# Shaping a minibinder for TPD1

This site on TPD1, a protein from commelinid plants, poses a problem of mixed chemistry. Its strands expose hydrophobic side chains among polar ones, with acidic residues nearby. A binder must cover the greasy parts while compensating any polar groups it takes away from water.

Target sequence: MGEEECSKDDILLYQGATAPLPNGIPTYTVQILNACPTRCSVADIHVRCGWFSSARLINPLLFRRLRFDDCLVNDGAALASGESLSFQYANTYRYPLSVSSVACC

Starting binder, 83 residues: QTDFSKLSDKKIKFVHEILFKKLKNLLKTQGASMSDEDRKELELLINKFEMAKELGKKDLNARKEAINKALEFEEFMIALAAQ

Modelled complex:
Amino acid sequence: MGEEECSKDDILLYQGATAPLPNGIPTYTVQILNACPTRCSVADIHVRCGWFSSARLINPLLFRRLRFDDCLVNDGAALASGESLSFQYANTYRYPLSVSSVACC
Amino acid sequence: QTDFSKLSDKKIKFVHEILFKKLKNLLKTQGASMSDEDRKELELLINKFEMAKELGKKDLNARKEAINKALEFEEFMIALAAQ
């Protein structure tokens, strides 16, 4: 019945280069947004992230690698419709991050 | 650049409205403490979102362009990360 049911495609992930650290290591800012308009909270958001690592510590409740190519967003907690979170990572290159799975309302 | 190919027109409009609200709130709450250059860029983005809203009934490309410009604005991304 869910023509408007949410899926992983409704989780918008964007990243862009931001100012390097003082030591010159590039940084990238990631924004993750629940774009589902049906007031559905989306939890258990997983991201394909390779061997993700950051020269700057990221709050592990926001984003952490669980295993190769599997990073967890928001410690598995839900993002409400229209809610976003952001974090910055530092690395010499940009990771090709993509949403791999979610649990919709 | 954001991949819009998987988002319906309705969802693109929703993202546009969410980001428009966040941009206006950023100007309201931090505009006085921003550099003149950043505040002017933010004001131009807000105007671009306003214009895209008026045009977007027939052509979503203006909304998509506005969304991409907002996500490229370093000061906006920093403000989002600070939350």

All structures and outcomes here come from computational prediction, not measurement. Each mutant is made from, and compared with, the template, meaning the best design so far. Replacements are always in the binder.

## Helix 3 and the amino terminus

Binder Met77 rests on target Tyr14 and Thr29, while Ala81, also in helix 3, grazes target Ser86 and Gln88. What does changing methionine 77 to glutamine and alanine 81 to asparagine do to the strength of the complex?

Prediction: Nothing notable, so the template stays. Gln77 keeps only Thr29, while Asn81 meets target Phe87 and hydrogen-bonds through its backbone to Ser86. Losses and gains may cancel.

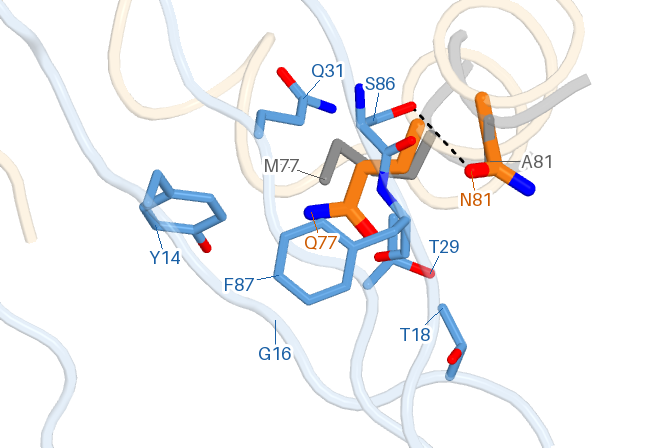
Methionine 77 to glutamine and alanine 81 to asparagine near target Thr29 and Ser86, with old side chains gray, new ones orange and target residues blue. In every panel, a dashed line is a polar contact in that particular model; the discussion ignores those that don't recur across predictions.

Binder Gln1, at the terminus, brushes target Tyr14, against which helix 3 places Leu71. Does changing glutamine 1 to methionine and leucine 71 to valine reduce affinity?

Prediction: No, affinity seems steady, and neither is kept. Met1 grazes target Leu13, and other contacts shift. Val71 still meets Tyr14, so a smaller hydrophobic residue may suffice in this template.

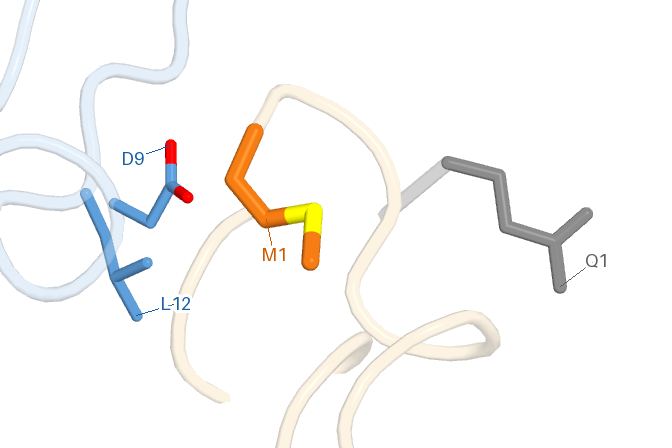
Glutamine 1 to methionine near target Asp9 and Leu12, with the old binder overlaid on the new pose.

## Helix 1 and its neighbors

In helix 1, binder Ile18 lies against target Leu33 and Gly82. What consequence do you predict for target engagement from isoleucine 18 to leucine?

Prediction: Probably no change, and the template stands. Leu18 covers the same residues, as might be expected of an isomer. New hydrogen bonds at the binder's amino terminus bring no evident benefit.

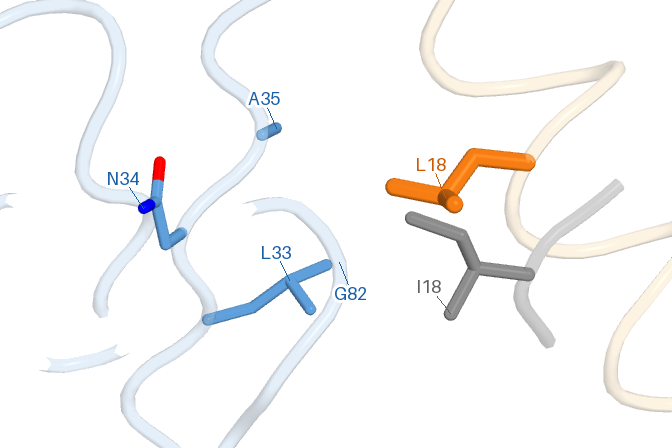
Isoleucine 18 to leucine, with target Leu33 and Gly82.

Binder loop residue Lys6 touches target Asp9, and binder Phe14 covers target Ala35, Cys36, Pro37 and Gly82. Does changing lysine 6 to alanine and phenylalanine 14 to tyrosine tighten binding?

Prediction: No, binding is essentially unchanged, and neither is kept. Ala6 loses Asp9. Tyr14 preserves the ring's contacts and adds hydrogen bonds to target Ser81 and the Gly82 backbone, which may merely replace bonds to water.

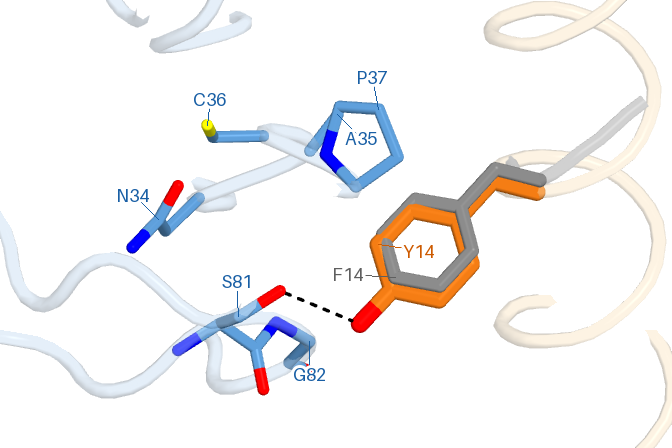
Phenylalanine 14 to tyrosine, with target Pro37, Ser81 and Gly82.

## The polar face of helix 3

Binder Glu74 contacts target Thr18 and hydrogen-bonds to the backbone of target Ala19, while Lys22 of helix 1 skims target Gly82 and Ser84. What does changing lysine 22 to glutamine and glutamate 74 to tyrosine do to the complex?

Prediction: Weakens it, so both are dropped. The mutant cannot be placed reliably on the target, leaving no contacts to explain the result.

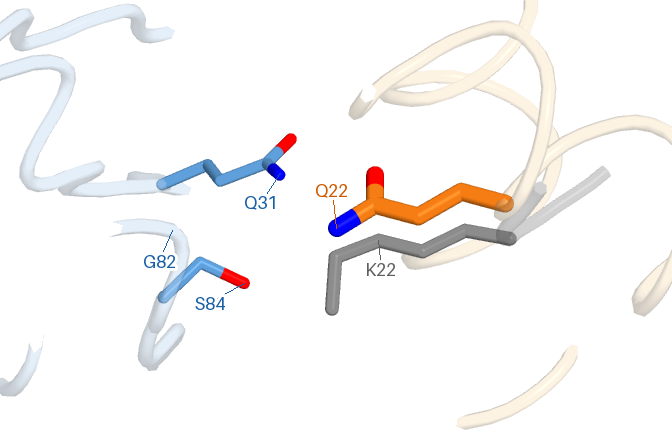
Lysine 22 to glutamine, with target Gly82 and Ser84.

Binder Glu75 has no lasting contact with the target. Does glutamate 75 to serine reduce affinity?

Prediction: No, affinity seems to increase greatly, and this mutant becomes the template. Ser75 settles against target Thr29 and hydrogen-bonds to target Gln31. A small, neutral hydroxyl group probably fits where a long, charged side chain would be costly to bury.

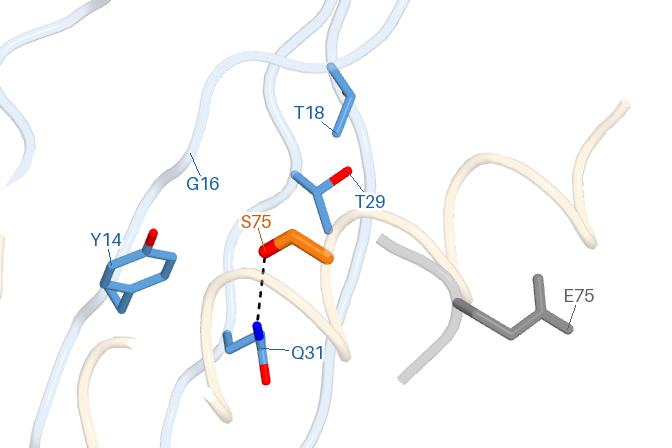
Glutamate 75 to serine near target Thr29 and Gln31, with the old binder overlaid on the new pose.

## The acidic edge and the hydrophobic patches

Binder Lys10, in helix 1, has no regular partner on the target. What would lysine 10 to arginine mean for engagement?

Prediction: Probably no change, so lysine stays. Arg10 reaches target Pro37 and forms a salt bridge with target Glu4, perhaps too exposed to water to contribute much.

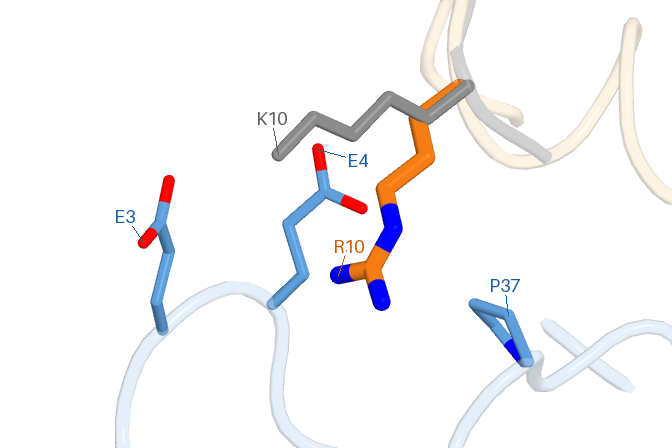
Lysine 10 to arginine, with target Glu4 and Pro37.

Binder Lys11 lies against target Pro37 and forms a salt bridge with target Asp10. Does the lysine 11 to phenylalanine mutant bind more tightly than the template?

Prediction: No, binding is weaker, and lysine is retained. Phe11 touches target Asp10 and Ala35, and neighboring contacts rearrange. The likely cost is leaving a carboxylate beside a ring that cannot balance its charge.

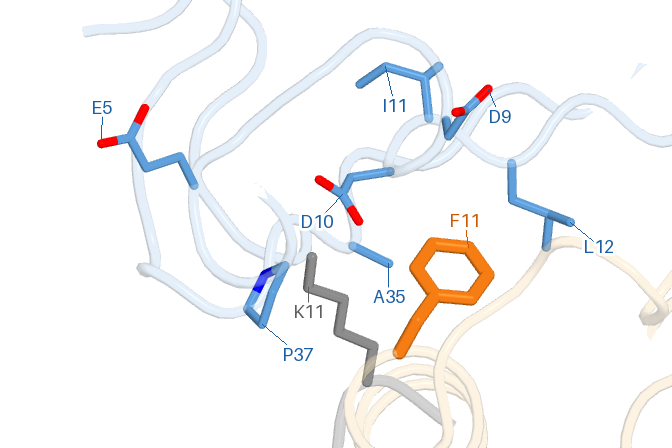
Lysine 11 to phenylalanine, with target Asp10, Ala35 and Pro37.

Binder Ile18 now touches target Gly82, while binder Leu71 rests on target Tyr14 and hydrogen-bonds through its backbone to target Gln31. What does changing isoleucine 18 to tyrosine and leucine 71 to methionine do to the complex?

Prediction: Weakens it greatly, and both are discarded. Tyr18 adds target Leu33 and a hydrogen bond to the Gly82 backbone, and Met71 keeps leucine's partners. These contacts do not explain the loss, and neither replacement can be blamed alone.

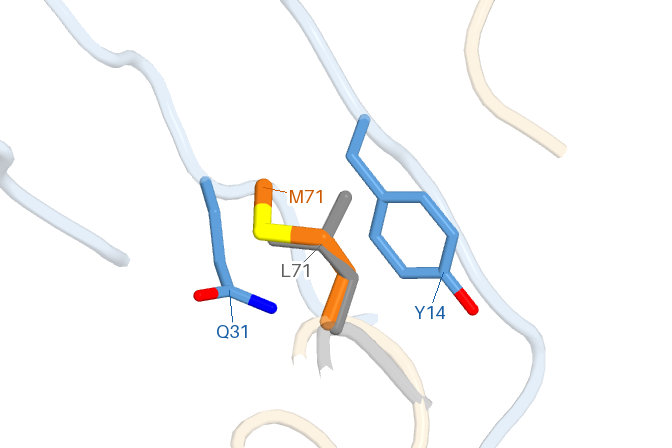
Leucine 71 to methionine, with target Tyr14 and Gln31.

Binder Lys10 still lacks a steady partner. Does reversing its charge, with lysine 10 to aspartate, reduce affinity?

Prediction: No, affinity seems steady, and the template stands. The aspartate also stays clear of the target. Together with the arginine result, this suggests that charge matters little here.

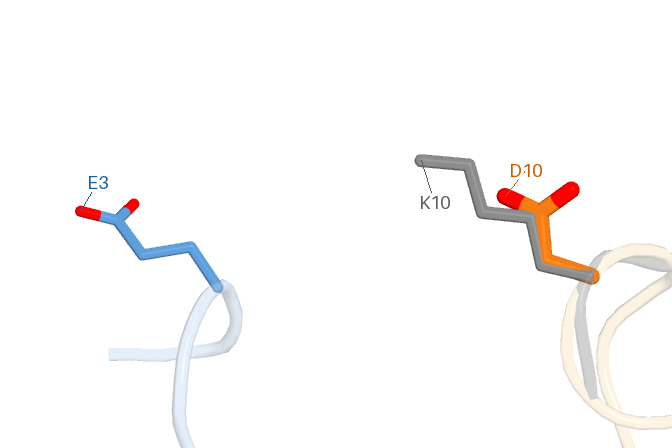
Lysine 10 to aspartate, with target Glu3.

Binder Phe14 spans target Ala35, Cys36, Pro37, Ser81 and Gly82. How would phenylalanine 14 to valine affect engagement?

Prediction: Probably weaker engagement, so phenylalanine stays. Val14 reaches only Ala35. Since tyrosine is tolerated in an earlier pair, this patch seems to need the breadth of a ring.

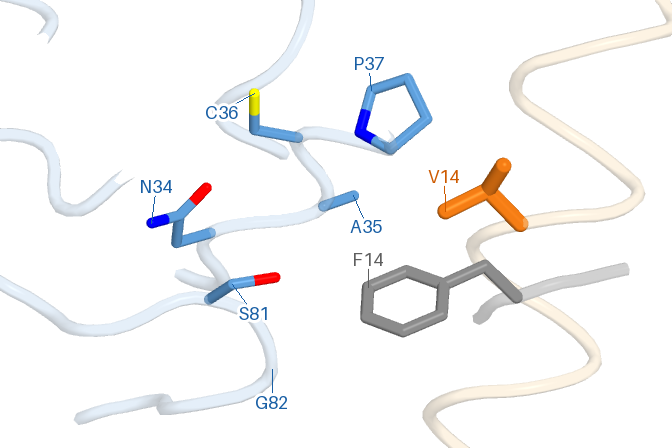
Phenylalanine 14 to valine, with target Ala35, Cys36 and Pro37.

## Around target Leu12 and Tyr14

Thr2, in the binder's opening loop, leans on target Leu12. Does the threonine 2 to valine mutant bind more tightly?

Prediction: No, binding is essentially unchanged, and threonine remains. Val2 only brushes target Leu12 and Tyr14, suggesting that this contact is peripheral.

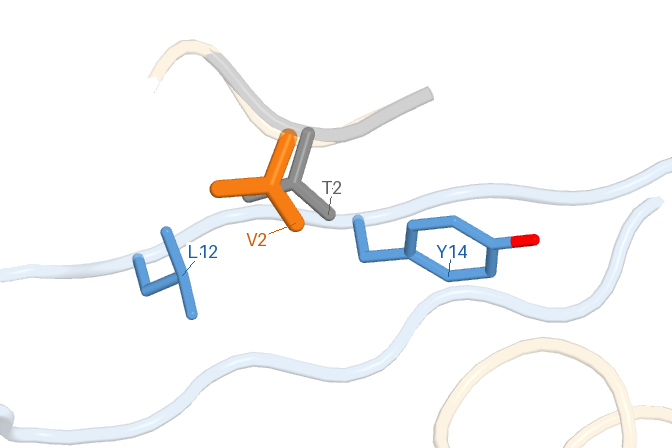
Threonine 2 to valine, with target Leu12 and Tyr14.

Binder Leu71 offers its side chain to target Tyr14 and its backbone to target Gln31. What does leucine 71 to asparagine do to the strength of the complex?

Prediction: Weakens it greatly, so leucine stays. Asn71 still meets Tyr14, but the backbone hydrogen bond disappears, and binder Ile78 also loses Gln31. A polar amide probably suits the aromatic surface poorly, unsettling helix 3.

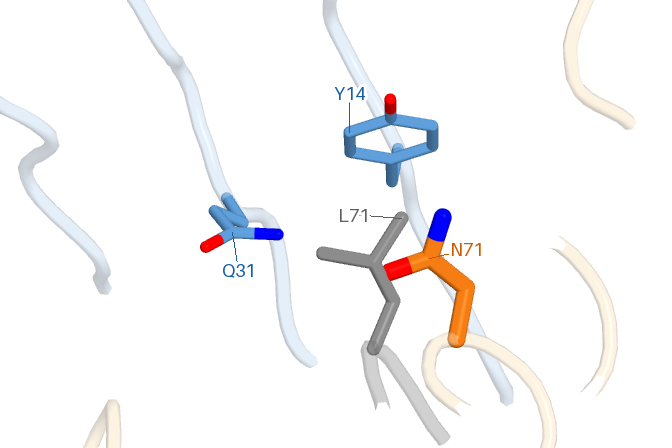
Leucine 71 to asparagine, with target Tyr14 and Gln31.

Binder loop residue Leu7 lightly touches target Asp9, Asp10 and Leu12. Does leucine 7 to phenylalanine reduce affinity?

Prediction: No, affinity seems steady, and the template is unchanged. Phe7 sits against target Leu12 and Ala35, but binder Val15 loses Ala35, so packing may simply be redistributed.

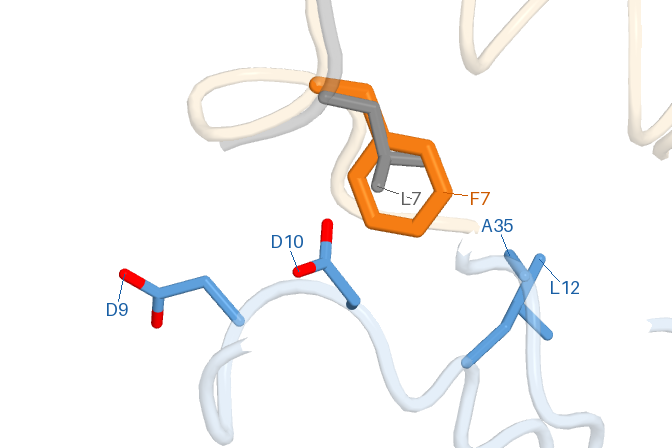
Leucine 7 to phenylalanine, with target Leu12 and Ala35.

## Around target Gln31 and Gly82

In helix 3, binder Glu74 grazes target Gln31, and binder Phe76 grazes target Thr18. What do you predict for engagement from glutamate 74 to asparagine with phenylalanine 76 to tyrosine?

Prediction: Probably stronger engagement, and both enter the template. Asn74 hydrogen-bonds to Gln31, Tyr76 makes no stable contact, and binder Lys22 loses a hydrogen bond to target Ser84. The bond to Gln31 is a plausible reason, but neither replacement is tested alone.

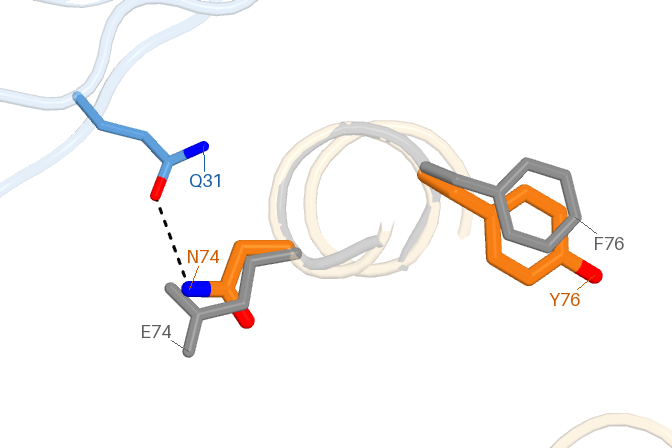
Glutamate 74 to asparagine and phenylalanine 76 to tyrosine, with target Gln31.

On helix 1, binder Ile18 sits against target Gly82. Does the isoleucine 18 to valine mutant bind more tightly?

Prediction: No, binding is essentially unchanged, and isoleucine stays. Val18 still reaches Gly82, so the extra carbon appears dispensable.

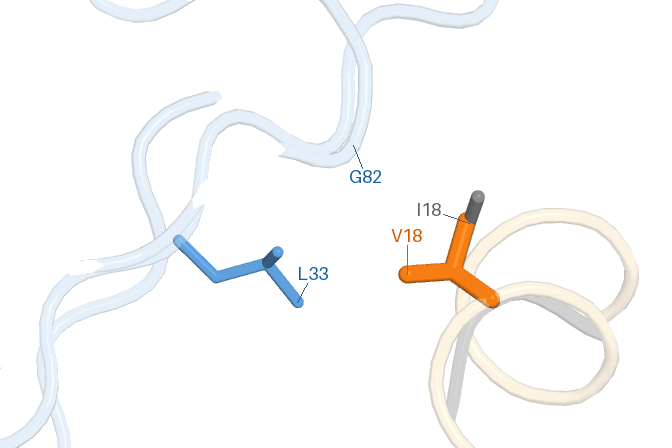
Isoleucine 18 to valine, with target Leu33 and Gly82.

Late in helix 3, binder Ile78 covers target Thr29, Gln31 and Ser86, while binder Ala82 skims target Arg56 and Gln88. What does changing isoleucine 78 to glutamate and alanine 82 to glutamate do to the complex?

Prediction: Weakens it, and neither is kept. Glu78 retains Thr29 and hydrogen-bonds to Ser86 but loses Gln31, while Glu82 rests on Gln88. Lost packing or partly buried charge may be responsible, though the two replacements' effects cannot be separated.

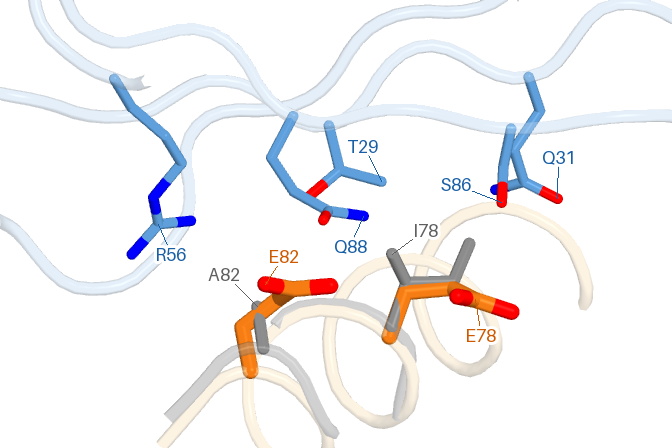
Isoleucine 78 to glutamate and alanine 82 to glutamate, with target Thr29, Gln31, Ser86 and Gln88.

## The whole interface

The best design carries glutamate 74 to asparagine, glutamate 75 to serine and phenylalanine 76 to tyrosine, and is predicted to bind far better than the start.

Final sequence: QTDFSKLSDKKIKFVHEILFKKLKNLLKTQGASMSDEDRKELELLINKFEMAKELGKKDLNARKEAINKALEFNSYMIALAAQ

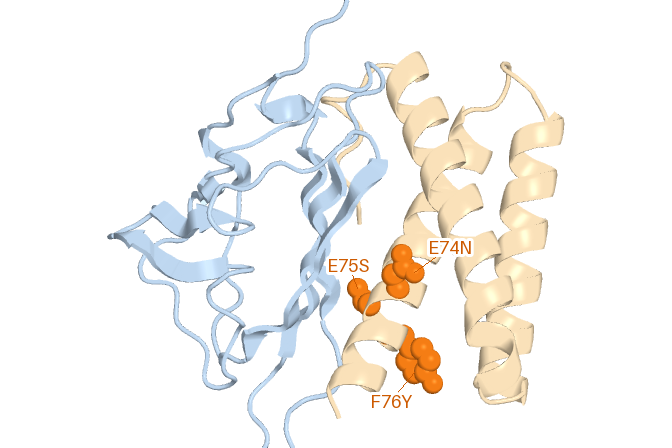
The final complex, with the target pale blue, the binder pale orange and side chains that differ from the start as orange spheres.

On binder helix 3, the predictions favor compact, neutral hydrogen-bonding residues facing target Gln31: Ser75 most clearly, and Asn74 as tested with Tyr76. Hydrophobic side chains flank them, with Leu71 on target Tyr14 and Ile78 across target Thr29, Gln31 and Ser86.

On binder helix 1, they favor a positive charge at position 11 for target Asp10, and an aromatic ring at 14 over target Ala35 to Pro37. Position 18 accepts isoleucine, leucine or valine, and position 10 accepts either charge.

They disfavor glutamate at binder position 75, asparagine at 71, valine at 14 and phenylalanine at 11. The binder pairs Gln22 with Tyr74, Tyr18 with Met71, and Glu78 with Glu82 also fare poorly. Added contacts at the rim bring no predicted gain in these mutants.